# Substitutions in a nanobody modelled against YjaB

The starting design is a nanobody that sits across strands and loops of YjaB, a putative N-acetyltransferase from Oscillospiraceae, using all three CDRs and part of its framework. All structures and binding outcomes here are computed predictions, not measurements.

Target: MIKPYTPDCQDRVMAIWLESTVQGHPFLPRAYWEKNFPVVRDQYLPSAETTLYVEDGKILGFLSLIDGTFIGALFVDPAHQGKGVGRALVEDAKGRYPQLTLAVYAQNTGAIGFYQRMGFQVVTEQPNEDSGLPELLMAWQREN

Starting design: EVQLVESGGGLVQAGGSLRLSCVASGIDIEYSRLAWYRQPPGNERDWVATIWGDLTDYADSVKGRFTVSRDNAKNTLYLQMNSLEPEDTATYYCWDNRKFIWGQGTLVTVSS

This is the structural model for those sequences.
């Protein structure tokens, strides 16, 4: 079931984030993500609108919205991938907002495919302002 | 060093308009995801609008009244505010999430 983030979930959410982001970005070193860990934990996560996927009392994934309806994070525990957790989190966000946007590295073909299946379209490609690597700007809008 | 500097705030009557500017230095705003936030007196900062490439997004309370835009040649982010209401009174900040940089803010006061 989907439920809002509370600060007591921080350690679990950060563990999912680190394990999943490293797995999804083999083209960037683990040290890059570990360097960013304190900023994500202490600044990004507290300021985001975060929802959790919980099954049998266990958090299996999360989605964070920032700066409006930009998906800043969508991560699923690697041990529970392929069970529709990511889809459920995205569908929950679609139910709450008529527009969603995100960035995904061009080399992350798995994530691109996932978001395309979820109805997101590529808007443009540009360099990531921090890493310099190419990223895709993707968007979904509710049909009316 | 990265800096964001807001300007254009002031006193305006309800129904009026203002255009805010945020001049960036030390970054290239063409590729940045930039946002406007506002902090009403005695309250938390609230998200107002985001621009990233050609994509824009707005808080429900400002849709149809506010427009965010940028001028890459001037490295400047804009917020055009129309049909202002007293509840729009706030200090307005521009924000770059990836650089974790806020501007100093510019005060907008809307009189009834």
């Amino acid at each position: 079931m989907i439920k809002p983030y509370t600060p007591d979930c921080q350690d679990r959410v950060m563990a999912i984030w680190l394990e999943s982001t490293v797995q999804g970005h083999p083209f960037l070193p683990r040290a890059y993500w570990e360097k960013n860990f304190p900023v994500v934990r202490d600044q990004y996560l507290p300021s985001a609108e975060t929802t959790l996927y919980v099954e049998d009392g266990k958090i299996l994934g999360f989605l964070s919205l920032i700066d409006g309806t930009f998906i800043g994070a969508l991560f699923v525990d690697p041990a529970h991938q392929g069970k529709g957790v990511g889809r459920a989190l995205v569908e929950d966000a679609k139910g709450r907002y008529p527009q969603l946007t995100l960035a995904v590295y061009a080399q992350n073909t798995g994530a691109i495919g996932f978001y395309q299946r979820m109805g997101f379209q590529v808007v443009t490609e540009q360099p990531n302002e921090d890493s310099g690597l190419p990223e895709l700007l993707m968007a979904w809008q509710r049909e009316n | 060093e990265v800096q964001l500097v807001e300007s254009g705030g002031g006193l305006v009557q309800a129904g009026g308009s203002l255009r805010l500017s945020c001049v960036a230095s030390g970054i290239d705003i063409e590729y940045s995801r930039l946002a406007w936030y506002r902090q009403p007196p005695g309250n938390e900062r609230d998200w107002v609008a985001t621009i990233w490439g050609d994509l824009t997004d707005y808080a429900d309370s400002v849709k149809g009244r506010f427009t965010v835009s940028r001028d890459n040649a001037k490295n400047t982010l804009y917020l055009q505010m129309n049909s202002l209401e007293p509840e729009d009174t706030a200090t307005y900040y521009c924000w770059d999430n990836r650089k974790f940089i806020w501007g100093q803010g510019t005060l907008v006061t809307v009189s009834s």

Numbering is sequential along each chain and follows no antibody scheme. Binder Arg33, Ala35, Tyr37, Trp47, Thr50 and Trp95 surround target Asp67. CDR2 covers a hydrophobic patch including target Phe70, Val123 and Leu137, while CDR1 and CDR3 meet at target Glu129. This is the first working design.

## Ser32Phe/Asp57Glu

Binder Ser32 in CDR1 hydrogen-bonds to target Glu129, and Asp57 in CDR2 to the backbone and side chain of target Thr69. The pair is expected to reduce affinity sharply and is dropped. Phe32 merely rests against Glu129, and Glu57 loses the backbone bond. Either lost hydrogen bond could contribute.

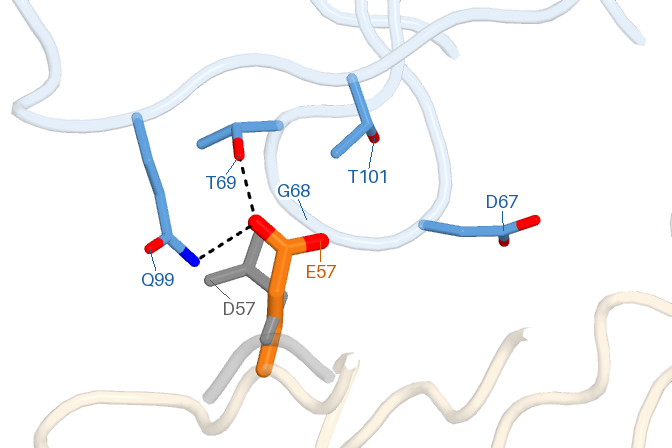
Asp57Glu near target Thr69, with the old side chain gray, the new one orange and target residues blue. Dashes in these pictures mark polar contacts in a single prediction; the text counts only contacts that most of the models share.

## Ser32Ala/Arg98Lys

Binder Ser32 bonds to target Glu129, while Arg98 in CDR3 lies against that glutamate and forms a salt bridge with target Glu135. Predicted affinity is about unchanged, so the working design stays. Ala32 hardly reaches Glu129, and Lys98 contacts target Glu129 and Asp130 without the bridge. Neither original polar contact appears essential.

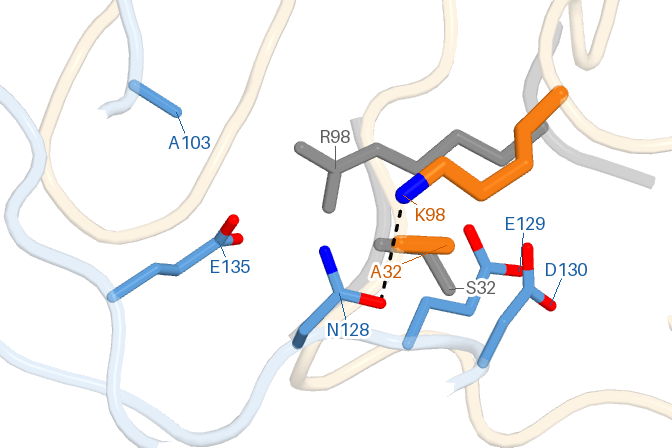
Ser32Ala/Arg98Lys with target Glu129, Asp130 and Glu135.

## Leu55Val/Phe100Arg

Leu55 in CDR2 covers target Thr101, Val123, Leu137 and Ala139, and Phe100 in CDR3 leans on target Gln43. The design comes out roughly level in the prediction and is not adopted. Val55 keeps only Val123 and Leu137, whereas Arg100 hydrogen-bonds to Gln43 and reaches target Tyr44. The gain may offset the loss.

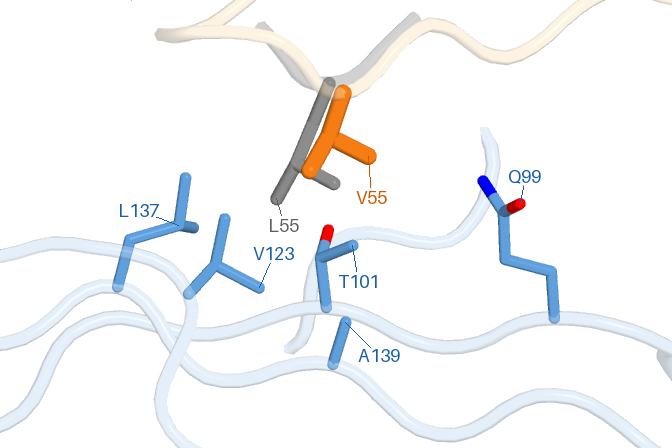
Leu55Val beside target Thr101, Val123, Leu137 and Ala139.

## Trp52Phe/Arg98Asp

Trp52 in CDR2 contacts target Phe70, Leu102, Ala103 and Leu137, and binder Arg98 pairs with target Glu135. The substitutions are predicted to destabilize the complex severely and are discarded. No reliable pose emerges. Charge reversal beside an acidic loop is a plausible cause, though the smaller ring's effect cannot be separated from it.

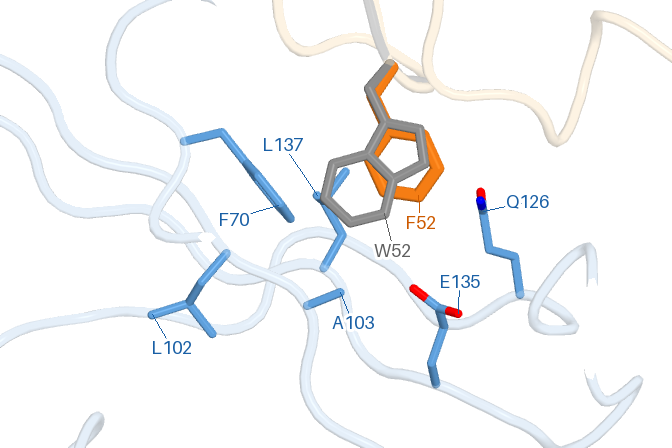
Trp52Phe laid onto the earlier pose, near target Phe70, Leu102, Ala103 and Leu137.

## Ser32Asn/Trp95Arg

Binder Ser32 and Trp95, the latter in CDR3, hydrogen-bond to target Glu129 and Asp67, respectively. The modelled interaction gets weaker, and the working design stands. Asn32 still bonds to Glu129 and Arg95 forms a salt bridge with Asp67, so the contacts do not explain the decline. Another positive charge may be costly where binder Arg33 already pairs with Asp67.

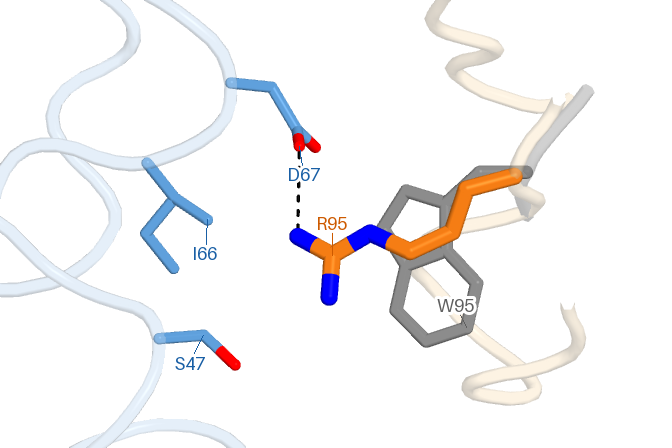
Trp95Arg with target Ser47, Ile66 and Asp67.

## Ser32Thr/Leu55Lys

Binder Ser32 bonds to target Glu129, and binder Leu55 sits on the strands around target Val123 and Leu137. This design comes out far behind in the prediction and is set aside. Its placement is uncertain. Threonine retains a hydroxyl, so lysine's charge on a largely nonpolar surface seems the likelier problem.

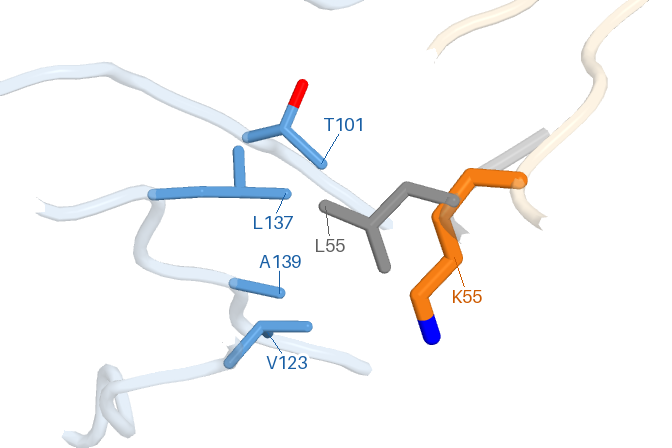
Leu55Lys near target Thr101, Val123, Leu137 and Ala139.

## Leu55Phe/Arg98Tyr

Binder Leu55 occupies that same patch, while binder Arg98 engages target Glu129 and Glu135. The pair is expected to reduce affinity greatly and is not kept. The model finds no dependable binding geometry. Phenylalanine may crowd the patch, or a bulky, neutral tyrosine may suit the acidic loop poorly.

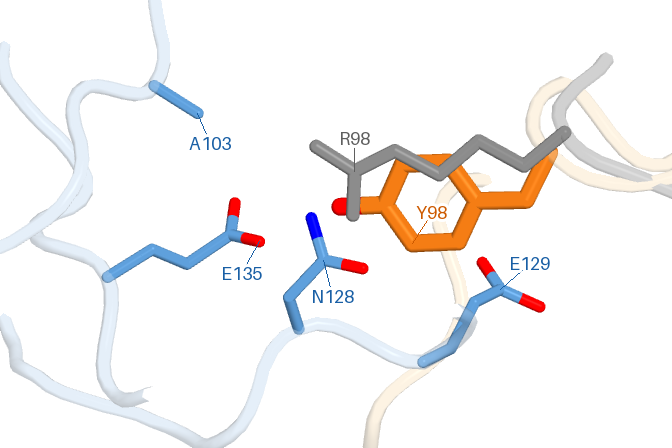
Arg98Tyr laid onto the earlier pose, near target Glu129 and Glu135.

## Gly53Asn/Asp54Val

Neither Gly53 nor Asp54 in CDR2 has a persistent target contact. The modelled interaction gets stronger, and this becomes the working design. Asn53 lies against target Thr124 and Leu137 and hydrogen-bonds to Gln126, while Val54 only grazes target Val123. Binder Arg98 also gains a backbone hydrogen bond to target Tyr44. Asparagine probably fills unused space, although removing the aspartate's charge may also help.

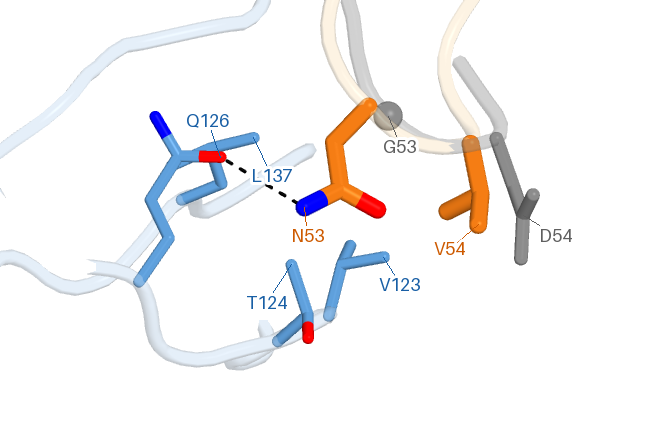
Gly53Asn/Asp54Val with target Val123, Thr124, Gln126 and Leu137.

## Lys99Arg/Phe100Leu

In CDR3, Lys99 only brushes target Tyr44 and Glu129, and Phe100 rests on target Gln43. The substitutions are predicted to stabilize the complex, and both join the working design. Arg99 forms a salt bridge with Glu129, and Leu100 contacts Gln43 and Tyr44. Binder Asp96 no longer sits close to the like-charged Glu129, though binder Arg98 loses its bridge to target Glu135. Better charge matching around Glu129 is a likely contributor.

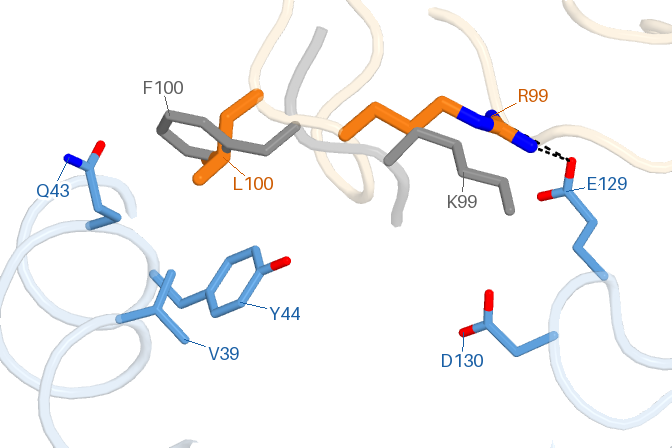
Lys99Arg/Phe100Leu with target Gln43, Tyr44 and Glu129.

## Ser32Phe/Asn53Asp

Binder Ser32 and Asn53 hydrogen-bond to target Glu129 and Gln126, respectively. The modelled interaction gets much weaker, and neither substitution is retained. Both bonds disappear, Asp53 keeps only target Thr124, and binder Tyr31 loses its packing against target Gln126 and Pro127. A second large setback involving Phe32 suggests that bulk here disturbs the seating of CDR1.

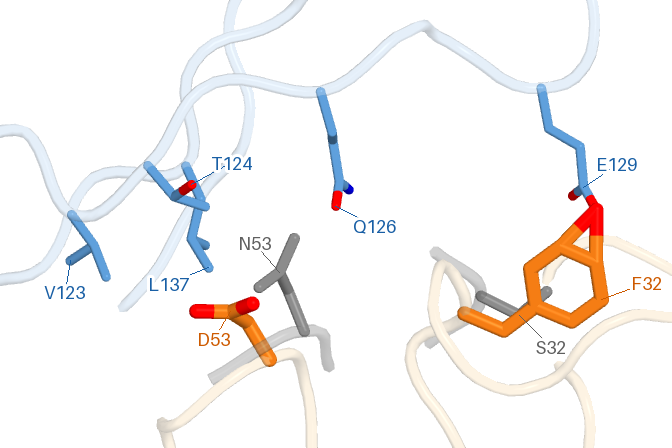
Ser32Phe/Asn53Asp with target Thr124, Gln126, Glu129 and Leu137.

## Asn53Leu/Asn97Tyr

Binder Asn53 bonds to target Gln126, while Asn97 in CDR3 lightly touches target Tyr44, Ser47, Ile66 and Asp67. The design falls far behind in the prediction and is dropped. With no trustworthy pose, the cause is unclear: leucine's side chain cannot hydrogen-bond, and tyrosine may be too large for the space near Ile66.

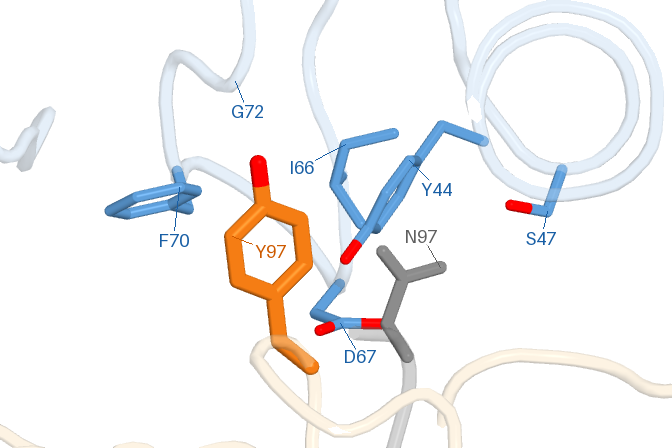
Asn97Tyr among target Tyr44, Ser47, Ile66 and Asp67.

## Ser32Glu/Leu55Gly

Binder Ser32 bonds to target Glu129, and binder Leu55 covers target Thr101, Val123 and Leu137. The pair is predicted to destabilize the complex greatly, leaving the working design in place. The binder cannot be positioned with confidence. Glu32 would face a like charge, while Gly55 would give up hydrophobic packing and could loosen the loop.

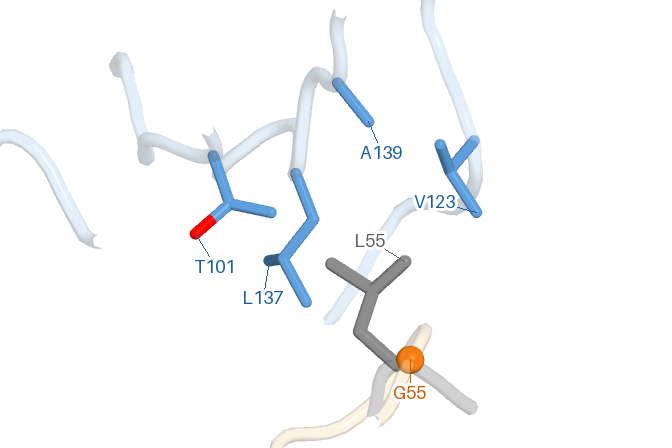
Leu55Gly laid onto the earlier pose, near target Thr101, Val123 and Leu137.

## Trp52Leu/Asn53Asp

Binder Trp52 spans target Phe70, Leu102, Ala103 and Leu137, and its neighbour Asn53 engages target Thr124, Gln126 and Leu137. Expected affinity stays about the same, and the pair is not carried forward. Leu52 retains Phe70 and Leu137, while Asp53 keeps its packing but loses the Gln126 bond. A smaller hydrophobic residue at position 52 appears sufficient.

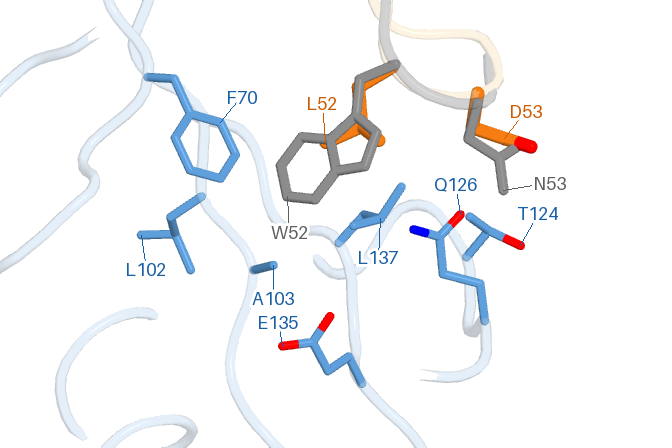
Trp52Leu/Asn53Asp with target Phe70, Thr124, Gln126 and Leu137.

## Trp52Leu/Asn97Leu

Binder Trp52 covers the patch around target Phe70, while binder Asn97 only skims target Tyr44, Ser47, Ile66 and Asp67. The pair is expected to enhance affinity and enters the working design. Leu52 again contacts target Phe70 and Leu137, and Leu97 settles against Tyr44 and Ile66. This added nonpolar packing plausibly explains the gain, although no design tests Leu97 alone.

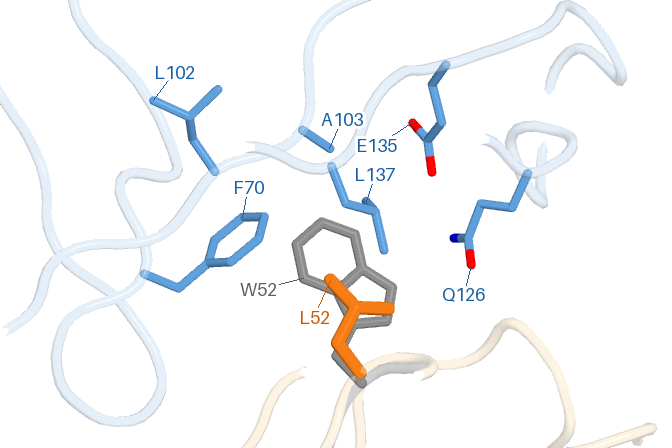
Trp52Leu with target Phe70, Leu102, Ala103 and Leu137.

## Ser32Tyr/Arg99Lys

Binder Ser32 and Arg99 both hold target Glu129, through a hydrogen bond and a salt bridge. The modelled interaction gets far weaker, and the working design is unchanged. The pose shifts, and neither new residue keeps a stable contact. Binder Arg98 also loses its bonds to target Tyr44 and Glu129. An aromatic ring at position 32 may displace the binder, and lysine may lack arginine's reach.

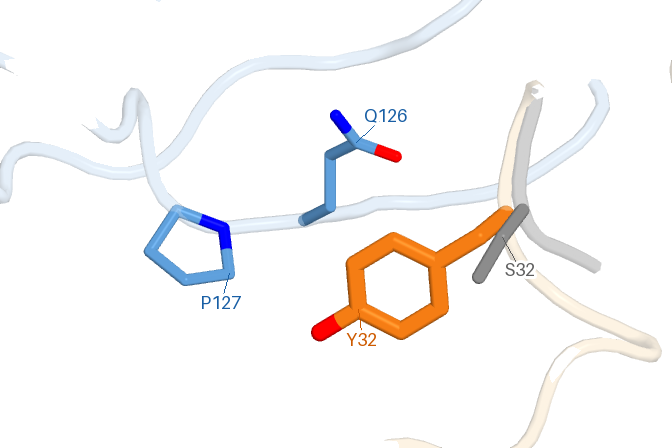
Ser32Tyr near target Gln126 and Pro127, with the old binder laid onto the new pose.

## Leu52Ser/Thr56Tyr

In CDR2, Leu52 rests on target Phe70 and Leu137, and Thr56 makes a backbone hydrogen bond to target Gln99. The design comes out far behind in the prediction and is discarded. Ser52 scarcely reaches Leu137, Tyr56 loses the backbone bond, and binder Leu55 leaves target Val123. CDR2 probably loosens from the strands, and new CDR3 contacts with the acidic loop seem unable to compensate.

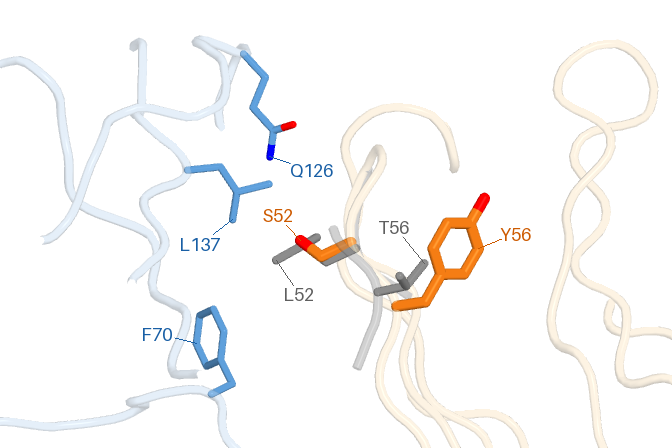
Leu52Ser/Thr56Tyr with target Phe70, Gln126 and Leu137.

## Trp52Leu/Gly53Asn/Asp54Val/Asn97Leu/Lys99Arg/Phe100Leu

The best design overall carries these six substitutions. It comes out far ahead of the starting design in the prediction, with a confidently modelled interface.

Final design: EVQLVESGGGLVQAGGSLRLSCVASGIDIEYSRLAWYRQPPGNERDWVATILNVLTDYADSVKGRFTVSRDNAKNTLYLQMNSLEPEDTATYYCWDLRRLIWGQGTLVTVSS

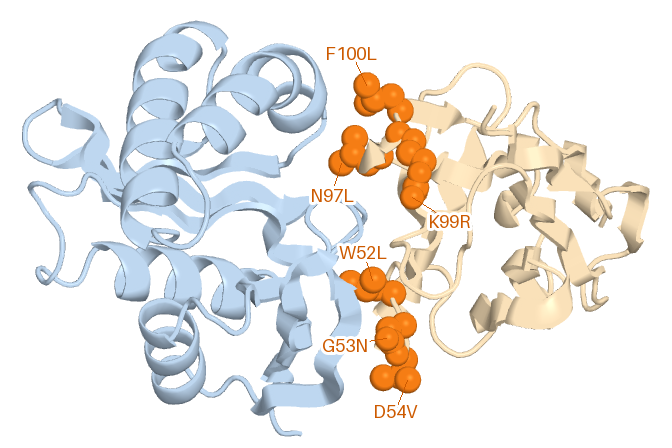
The whole final complex, with the target pale blue, the binder pale orange and side chains that differ from the start as orange spheres.

The predictions favor a binder that keeps a polar network around target Asp67, with a salt bridge from Arg33 and hydrogen bonds from Tyr37, Trp47, Thr50 and Trp95. Binder Asp57 and Thr56 extend it to target Thr69 and Gln99, while binder Tyr31 and Asn53 bond to target Gln126.

Medium-sized hydrophobic side chains suit the nonpolar surfaces. Leucines at binder positions 52 and 55 cover the strands around target Phe70, Val123 and Leu137, and those at 97 and 100 meet target Ile66, Tyr44 and Gln43. The target's acidic loop at Glu129 and Asp130 is best matched by a small residue at binder position 32, a positive charge at 98 and arginine at 99.

Because the substitutions come in pairs, the cautions are inferences. The predictions disfavor aromatic or acidic residues at binder positions 32 and 98, serine at 52, lysine, glycine or phenylalanine at 55, tyrosine at 56 or 97, and arginine at 95.